The target, 60S ribosomal protein L38, a component of the large ribosomal subunit: MPMQIHEIKYFLLTARRKDARSVKIKRSKDVVKFKVRCSNYLYMLCVFDMEKADKLKQLLPPGLSVQDL
The starting antibody, heavy and light variable domains: VH: QVQLVESGPALVKPTQTLTLTCSFSGFSLNSSGVAISWIRQPPGKALEWLALIVWYDPKYYSSSLKTRLTISKDTSKSQVVLTMTNMDPVDTATYYCARDLSDSNVDTFAYELWGRGTLVTVSS VL: QPVLTQPPSASGTPGQRVTISCSGSSSNLADDYMSWYQQVPGTAPKLLIYGNNKRPSGVPDRFSGSKSATSASLAISGLQSEDEADYYCAASSLAVPDDEVFGGGTKLTVL

Folding the sequences together gives this model.
Amino acid sequence: MPMQIHEIKYFLLTARRKDARSVKIKRSKDVVKFKVRCSNYLYMLCVFDMEKADKLKQLLPPGLSVQDL
Amino acid sequence: QVQLVESGPALVKPTQTLTLTCSFSGFSLNSSGVAISWIRQPPGKALEWLALIVWYDPKYYSSSLKTRLTISKDTSKSQVVLTMTNMDPVDTATYYCARDLSDSNVDTFAYELWGRGTLVTVSS
Amino acid sequence: QPVLTQPPSASGTPGQRVTISCSGSSSNLADDYMSWYQQVPGTAPKLLIYGNNKRPSGVPDRFSGSKSATSASLAISGLQSEDEADYYCAASSLAVPDDEVFGGGTKLTVL
């Protein structure tokens, strides 16, 4: 059901929307999944490079609720 | 063949609304996503970014012009549309649509594919 | 917002190596990515360099890009008469994607 985004830069644009409410981060052995909840949709990005995933977390908007599971 | 073509050219009077259409062919939406921008260039001057639409959802606008700009898409017609309200002679420029990099390992914005451009003249 | 400054003009003779600089006025973030565009008068810009130093398909390897913390350079080796054009640098950052900035351009003349 989540709409998948494939590029970090487009995920960040989505996370910066006014209607973005929260981001959930789920870490697995091979992949880190970022999910941003907006008013009508849930968007997901899969990041396979752990260093890039850590950098992406640091770039998330400061006013956004982040749950790092 | 992959290409972008802007509508126009256009002659617009001050205060009128400009509508430009970017028609594209040779590519489609896929799992890697697509983004289209509008960029303008006044005669003899530098390029200025205006707006971006990502095919999955987000729209972004130049902070100085955002109250005058609307970007939208019509997927059935393979078109992106820019509307700019309250045109002024200083808005005279060549307007381009351009496609952002489609490389799967993309950490940057850069425009790999450009339309030929369309001249918009704003005069009384 | 960073301002990108380029020399307004540059020149060289066929066969020479020419560099065009692009510097930030107050800040160039370490994570900024630089790109370079060539524009022949009357035509649309063409992407030469992205991601600081990468060439898209079809761009000859005599075009190269480099970046330091405060500046970027486009180098053109083996200068040819068809290289006479305007050259623009641009900066992009994942932190501020809606603030893509173009330099003022450099007119390259081939003597």
């Amino acid at each position: 059901m989540p709409m998948q985004i494939h590029e970090i830069k487009y995920f960040l644009l989505t996370a910066r929307r006014k209607d973005a409410r929260s981001v959930k981060i789920k870490r697995s052995k091979d992949v880190v999944k970022f999910k941003v909840r907006c008013s009508n949709y849930l968007y997901m990005l899969c990041v396979f490079d752990m260093e890039k995933a850590d950098k992406l977390k640091q770039l998330l908007p400061p006013g956004l609720s982040v749950q790092d599971l | 063949q992959v290409q972008l073509v802007e509508s126009g050219p256009a002659l617009v009077k001050p205060t009128q609304t400009l509508t430009l259409t970017c028609s594209f062919s040779g590519f489609s939406l896929n799992s890697s996503g697509v983004a289209i921008s509008w960029i303008r260039q006044p005669p003899g001057k530098a390029l200025e970014w205006l707006a971006l639409i990502v095919w999955y959802d987000p729209k972004y606008y130049s902070s100085s012009l955002k109250t005058r700009l609307t970007i939208s898409k019509d997927t059935s017609k393979s078109q992106v549309v820019l509307t700019m309200t309250n045109m002024d002679p200083v808005d005279t420029a060549t307007y381009y649509c351009a496609r952002d990099l489609s490389d799967s390992n993309v950490d940057t914005f850069a425009y790999e594919l450009w339309g030929r451009g369309t001249l918009v003249t704003v005069s009384s | 917002q960073p301002v990108l400054t380029q020399p307004p003009s540059a020149s060289g003779t066929p066969g020479q190596r020419v560099t065009i600089s692009c510097s930030g006025s107050s800040s160039n973030l370490a994570d900024d990515y630089m790109s370079w565009y060539q524009q022949v008068p009357g035509t649309a810009p063409k992407l030469l360099i992205y991601g600081n130093n990468k060439r898209p398909s079809g761009v000859p390897d005599r075009f190269s890009g480099s970046k330091s913390a405060t500046s970027a350079s486009l180098a053109i080796s083996g200068l040819q008469s068809e290289d006479e054009a305007d050259y623009y640098c641009a900066a992009s950052s994942l932190a501020v994607p809606d603030d893509e900035v173009f330099g003022g351009g450099t007119k390259l003349t081939v003597l």

The site centres on a target helix that carries K9, Y10, L13 and R16. Around it lie the loop residues Q4, I5, H6, E7 and R17, the strand residue Y43, and K52, K55 and L59 from a second helix. It is a mixed surface: greasy and aromatic patches sit among many positive charges, with E7 a lone acidic group. Every structure and every binding result discussed here is the output of a structure prediction model, not a laboratory measurement. Residues are numbered sequentially along each chain. "The template" is the running best design, and each variant is compared with it. The starting antibody is the first template, and the model does not place it on the target with any confidence, so its own contacts cannot be described.

The first variant carries light A95R, in the third light-chain CDR loop (CDR-L3). It swaps a small, neutral side chain for a long, positively charged one. Predicted binding is unchanged, and the template stays as it is. In the variant's modelled pose, R95 forms a hydrogen bond to target R16 through its backbone. The new side chain may add little because its charge matches that of R16.

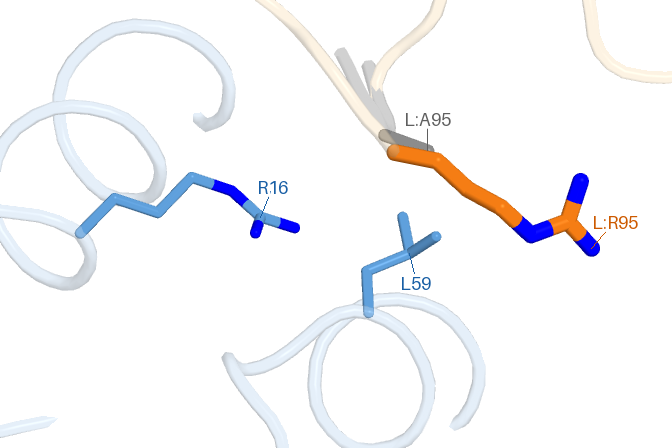
Light A95R in close-up, with the old side chain gray, the new one orange, and target residues R16 and L59 blue. The close-ups each come from a single predicted structure, whose polar contacts are dashed; only those that persist from model to model count as bonds in the text.

The next variant carries heavy Y56N, in CDR-H2. A bulky aromatic residue gives way to a compact polar one; what Y56 touches is unknown, for want of a reliable pose. This variant ranks far better and becomes the new template. N56 now hydrogen-bonds to target T14 with its side chain and to R17 with its backbone, and it also lies against Y43. A likely reason is that a small amide can meet polar T14 where a large ring would be harder to fit.

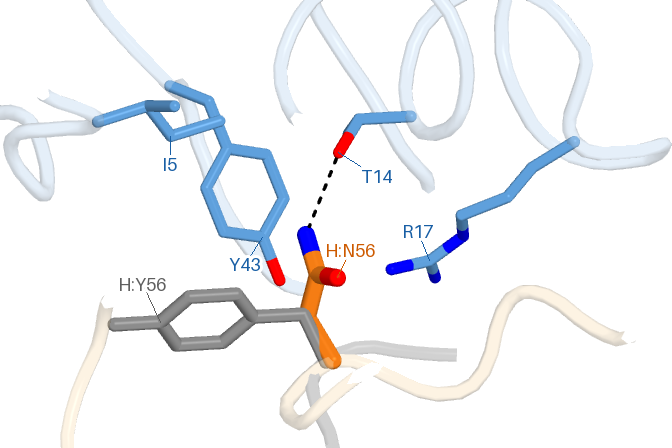
Heavy Y56N, with the old binder laid onto the new pose, beside target residues I5, T14, R17 and Y43.

Two mutations in CDR-H3 come together next: heavy D103P and heavy T108S. In the template, D103 has no steady contact with the target, while T108 hydrogen-bonds to K9 through its backbone. The pair is predicted to impair binding, so neither mutation is kept. S108 preserves the backbone bond and P103 only grazes E7, but a salt bridge between heavy D107 and target K52 disappears. Proline is a rigid residue and may disturb the loop, though this variant alone cannot say which mutation is responsible.

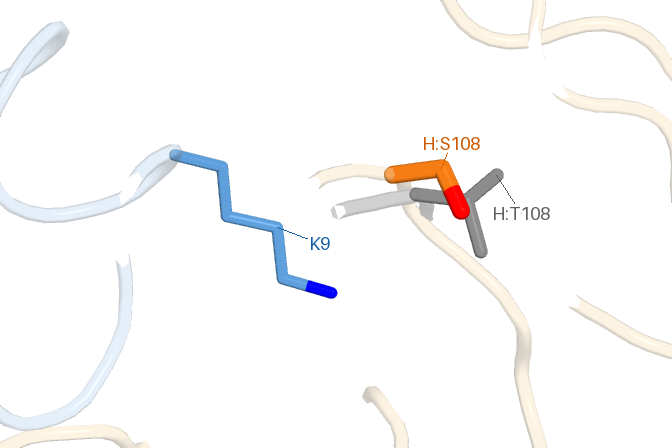
Heavy T108S, from the variant that also carries heavy D103P, shown with target residue K9.

Heavy T108S is now tried by itself. The old residue is the same T108, bound to K9 through its backbone. Predicted binding is about the same as the template's, and the template is retained. S108 makes the same backbone bond, which fits the idea that the side chain matters little here. It also shifts suspicion for the previous result towards D103P, either alone or in combination with T108S.

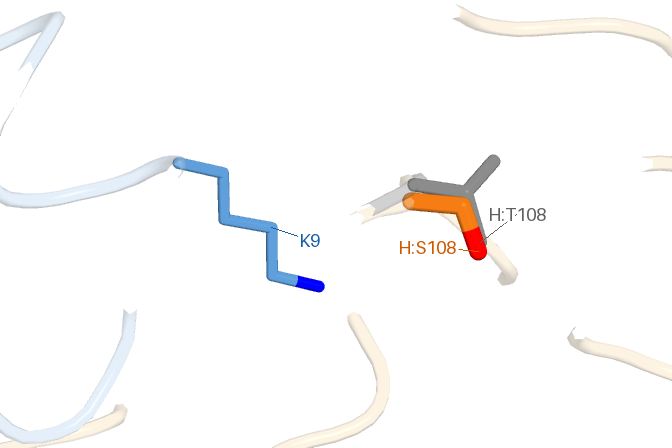
Heavy T108S as a single mutation, shown with target residue K9.

The following variant pairs heavy V54L, in CDR-H2, with light V96T, in CDR-L3. V54 rests against target Y10; light V96 has no steady contact. Together they are predicted to strengthen binding, and both pass into the new template. L54 keeps its hold on Y10 and reaches L13 as well, while T96 still touches nothing steadily. Some contacts are lost, from heavy D107 to I8 and from light P97 to R16. The larger greasy side chain at 54 is a plausible source of the gain, but the two mutations are never separated.

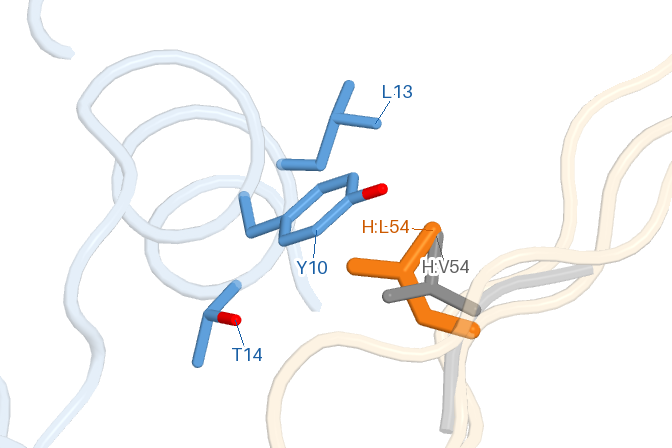
Heavy V54L, from the variant that also carries light V96T, with target residues Y10, L13 and T14.

Position 56 is revisited with heavy N56E. The template's N56 hydrogen-bonds to T14, bonds to R17 through its backbone and lies against Y43. Glutamate is longer and negatively charged, which might seem to suit nearby R17. The variant ranks far worse, and N56 stays. The model no longer finds a confident pose, so there are no new contacts to read. The extra length and charge may be poorly tolerated where a compact, neutral amide fits.

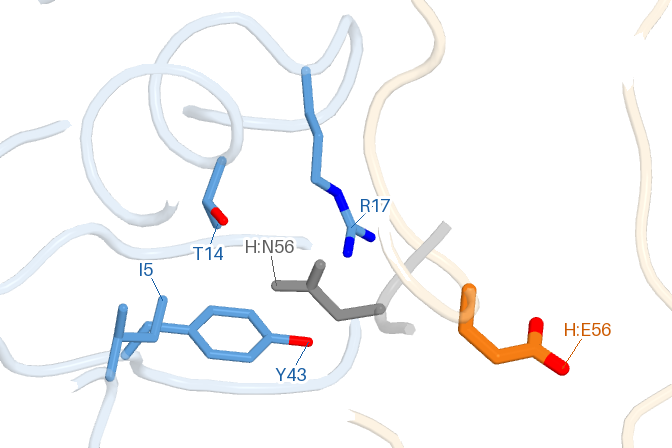
Heavy N56E, with the variant laid onto the earlier design's pose, beside target residues I5, T14, R17 and Y43.

Next come heavy G33I, in CDR-H1, and light D98F, in CDR-L3. G33 merely grazes target E7 and Y10, and D98 has no steady contact. Both mutations bring in large hydrophobic side chains. Predicted binding is unchanged, and neither is adopted. I33 now settles on Y10 and F98 on L13, but light P97 gives up its own contact with L13. New greasy contact may simply be replacing old, at least on the light-chain side.

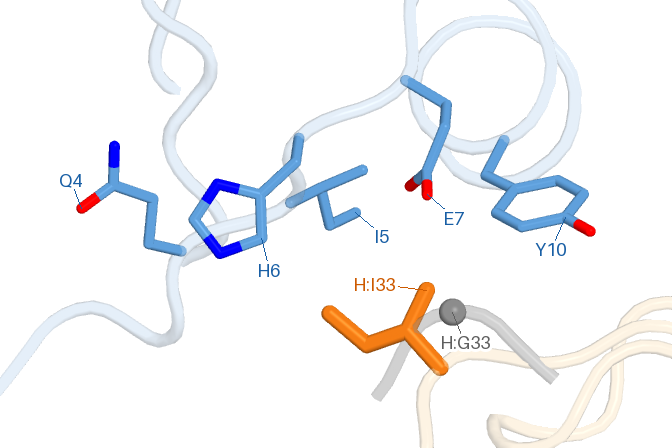
Heavy G33I, from the variant that also carries light D98F, with target residues Q4, I5, H6, E7 and Y10.

In CDR-H3, heavy S102W replaces a small hydroxyl side chain with a large aromatic one. S102 hydrogen-bonds to target E7. The variant is predicted to weaken binding, and S102 is kept. W102 grazes E7 and Y10 without holding either firmly, and the hydrogen bond to E7 is gone. A likely reading is that the bulky ring cannot make up for losing a polar partner to an acidic residue.

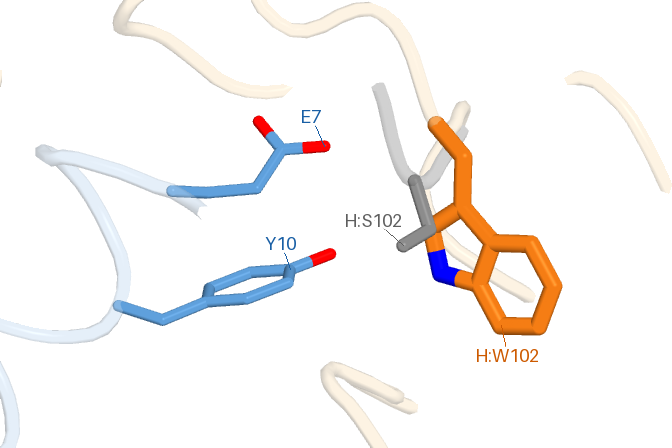
Heavy S102W, shown with target residues E7 and Y10.

Heavy A35L, in CDR-H1, enlarges a small hydrophobic residue that already sits against target Y10. Binding is predicted to improve, and L35 enters the template. The contact list looks the same as before, with L35 resting on Y10 just as A35 does. The probable difference is one of extent, since leucine offers the aromatic ring more hydrophobic surface than alanine can.

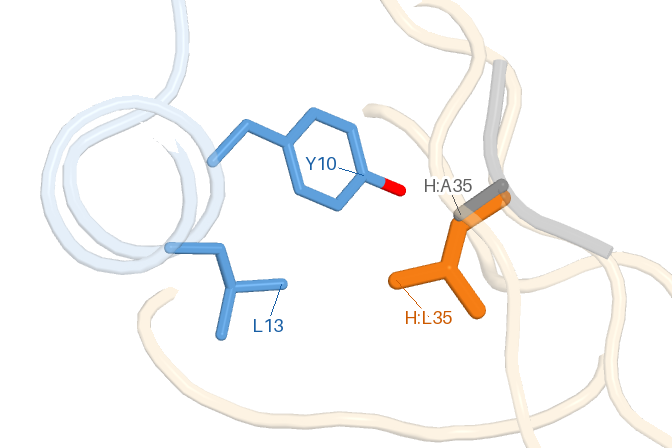
Heavy A35L, shown with target residues Y10 and L13.

Heavy D107N, in CDR-H3, is then combined with light A95H, in CDR-L3. D107 lightly touches target I8, K9 and K52, and light A95 bonds to R16 through its backbone. The pair ranks worse, and the template is unaltered. N107 brushes only I8, and H95 grazes R16 and L59 without the backbone bond. Heavy S104 also loses its contact with H6. Removing a negative charge close to two lysines may contribute, but the shares of the two mutations cannot be told apart.

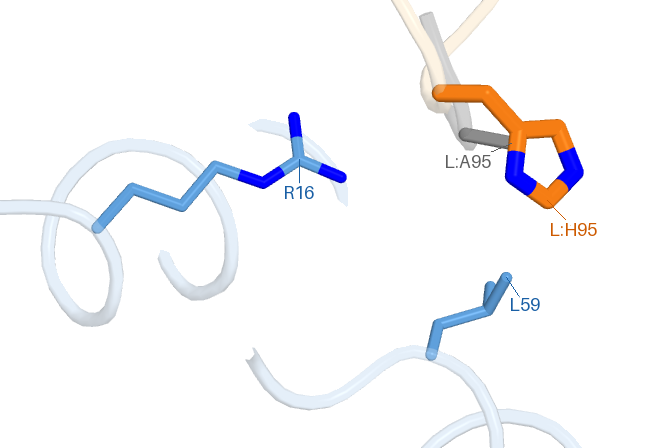
Light A95H, from the variant that also carries heavy D107N, with target residues R16 and L59.

Heavy F109V, also in CDR-H3, trims a large aromatic side chain to a small branched one. F109 lies across target K9 and L13. Predicted binding is greatly reduced, so F109 remains. V109 barely reaches K9 and no longer touches L13. Heavy P58 lets go of L13 and heavy S104 of H6, while heavy Y60 gains a side-chain hydrogen bond to the backbone of L13. Valine is probably too small to cover the surface that phenylalanine fills, and the new bond does not compensate.

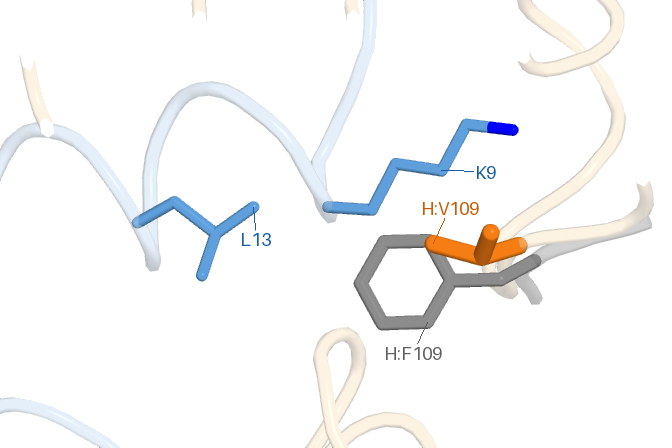
Heavy F109V, shown with target residues K9 and L13.

Heavy W55F, in CDR-H2, exchanges one aromatic residue for a smaller one. W55 packs against target I5 and Y10. Predicted binding is unchanged, and W55 is retained. F55 still covers I5 but leaves Y10, and heavy S104 loses H6. It seems that an aromatic ring on I5 is enough here, with other residues still holding Y10.

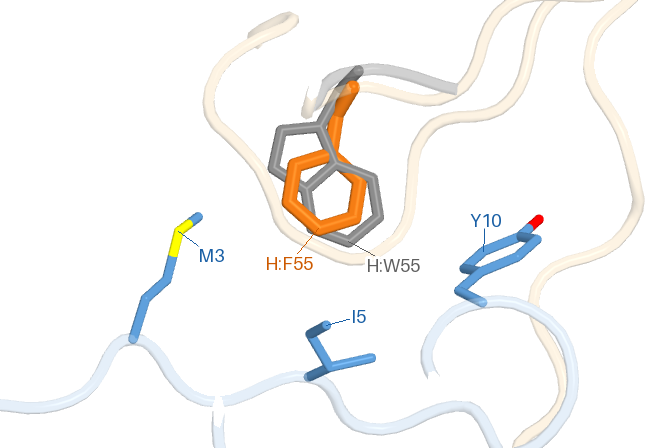
Heavy W55F, shown with target residues M3, I5 and Y10.

Light A95R returns, this time on a template with a defined pose, where A95 makes its backbone bond to R16. The variant ranks about level with the template, which is left alone. R95 keeps the backbone bond and its side chain now lies along L59. That extra contact brings no predicted benefit, perhaps because a charged side chain gains little from a greasy neighbour.

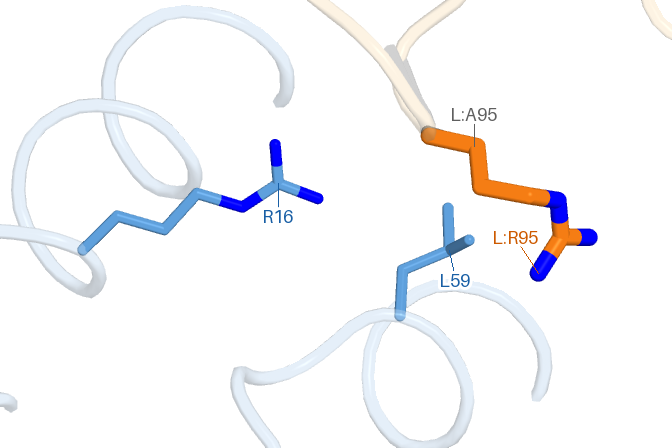
Light A95R on the later template, shown with target residues R16 and L59.

Heavy W55F and light A95R are next made together. The starting contacts are as before: W55 on I5 and Y10, and A95 bonded through its backbone to R16. The combination leaves predicted binding unchanged, and neither mutation is carried forward. F55 holds only I5, and R95 now just grazes R16 and L59, without the backbone bond. Heavy S32 gains a side-chain hydrogen bond to the backbone of Q4, which may offset part of the loss.

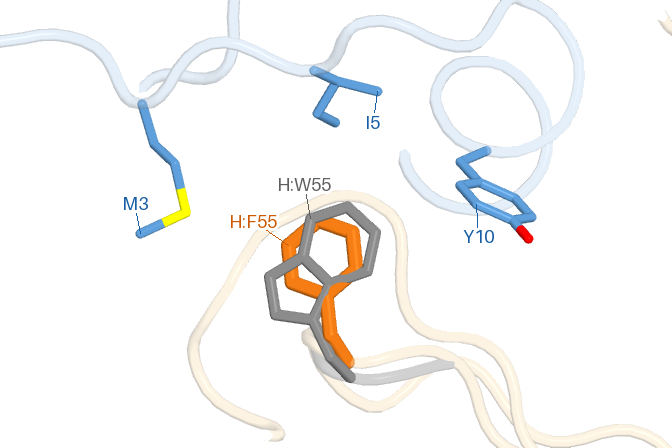
Heavy W55F, from the variant that also carries light A95R, with target residues M3, I5 and Y10.

Heavy P58G, in CDR-H2, is paired with light P97I, in CDR-L3. P58 packs on target L13 and R17; light P97 packs on L13 and R16. Predicted binding is again about the same, and both prolines stay. G58 hardly touches R17, whereas I97 spreads over K9, L12 and L13. Heavy S32 bonds to the backbone of Q4, and heavy Y60 bonds to the backbone of L13 and packs on R16, while S104 leaves H6. Gains and losses appear to balance, though the two mutations are not tested apart.

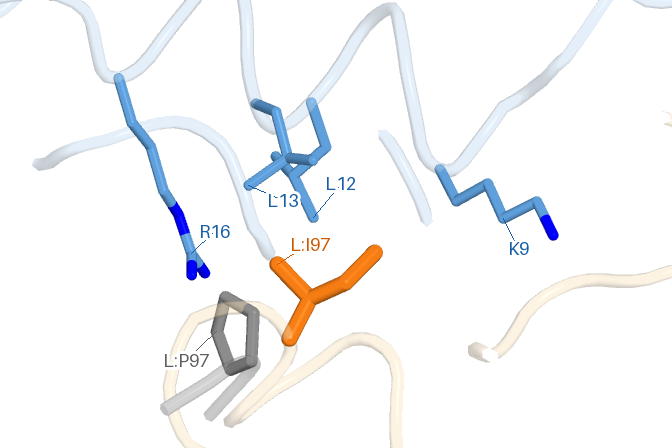
Light P97I, from the variant that also carries heavy P58G, with target residues K9, L12, L13 and R16.

The best design overall is therefore the template carrying heavy Y56N, V54L and A35L with light V96T. It ranks far better than the starting antibody, and its predicted interface is held with moderate confidence: VH: QVQLVESGPALVKPTQTLTLTCSFSGFSLNSSGVLISWIRQPPGKALEWLALILWNDPKYYSSSLKTRLTISKDTSKSQVVLTMTNMDPVDTATYYCARDLSDSNVDTFAYELWGRGTLVTVSS VL: QPVLTQPPSASGTPGQRVTISCSGSSSNLADDYMSWYQQVPGTAPKLLIYGNNKRPSGVPDRFSGSKSATSASLAISGLQSEDEADYYCAASSLATPDDEVFGGGTKLTVL

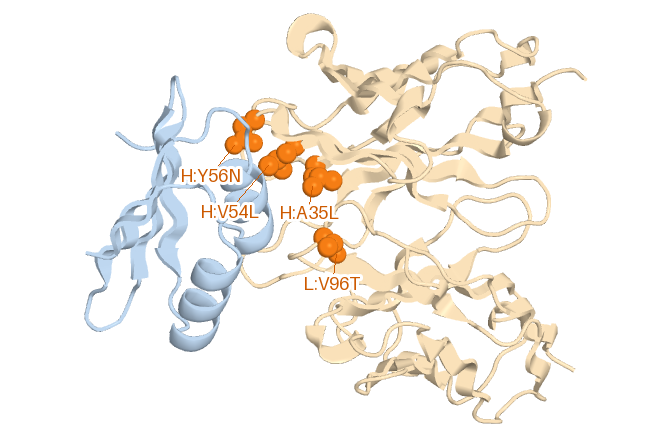
The whole complex, with the target pale blue, the binder pale orange, and the side chains that differ from the start as orange spheres.

What does this target want from a binder? The predictions favor a heavy chain that does most of the work around Y10, L13 and K9. Against Y10, heavy 35 does better with leucine than with alanine. Leucine at heavy 54 also looks favorable, reaching both Y10 and L13, although it was tested only alongside light V96T. Heavy 55 needs an aromatic residue at most, since tryptophan and phenylalanine rank alike.

Heavy 109 calls for a large aromatic side chain over K9 and L13; valine is much too small. Heavy 56 favors compact, neutral asparagine near T14, R17 and Y43, and both tyrosine and glutamate rank far behind it. At heavy 102, a small polar residue that can bond to E7 is preferred to bulky tryptophan.

The positive charges invite acidic partners. In the best design, heavy D100 forms a salt bridge with K9, though that position was never varied. Keeping D107 near K9 and K52 is sensible, but its replacement was tested only together with light A95H. Proline at heavy 103 is best avoided, with the caution that it was never tried alone.

Other positions are more forgiving. Heavy 108 works through its backbone and accepts threonine or serine. Light 95 accepts alanine or arginine, while histidine remains unresolved. The contact between heavy S104 and H6 can vanish without any predicted cost. The broader lesson is that an added contact is not automatically a gain: what counts is whether size, charge and polarity suit the neighbours, and what is lost elsewhere.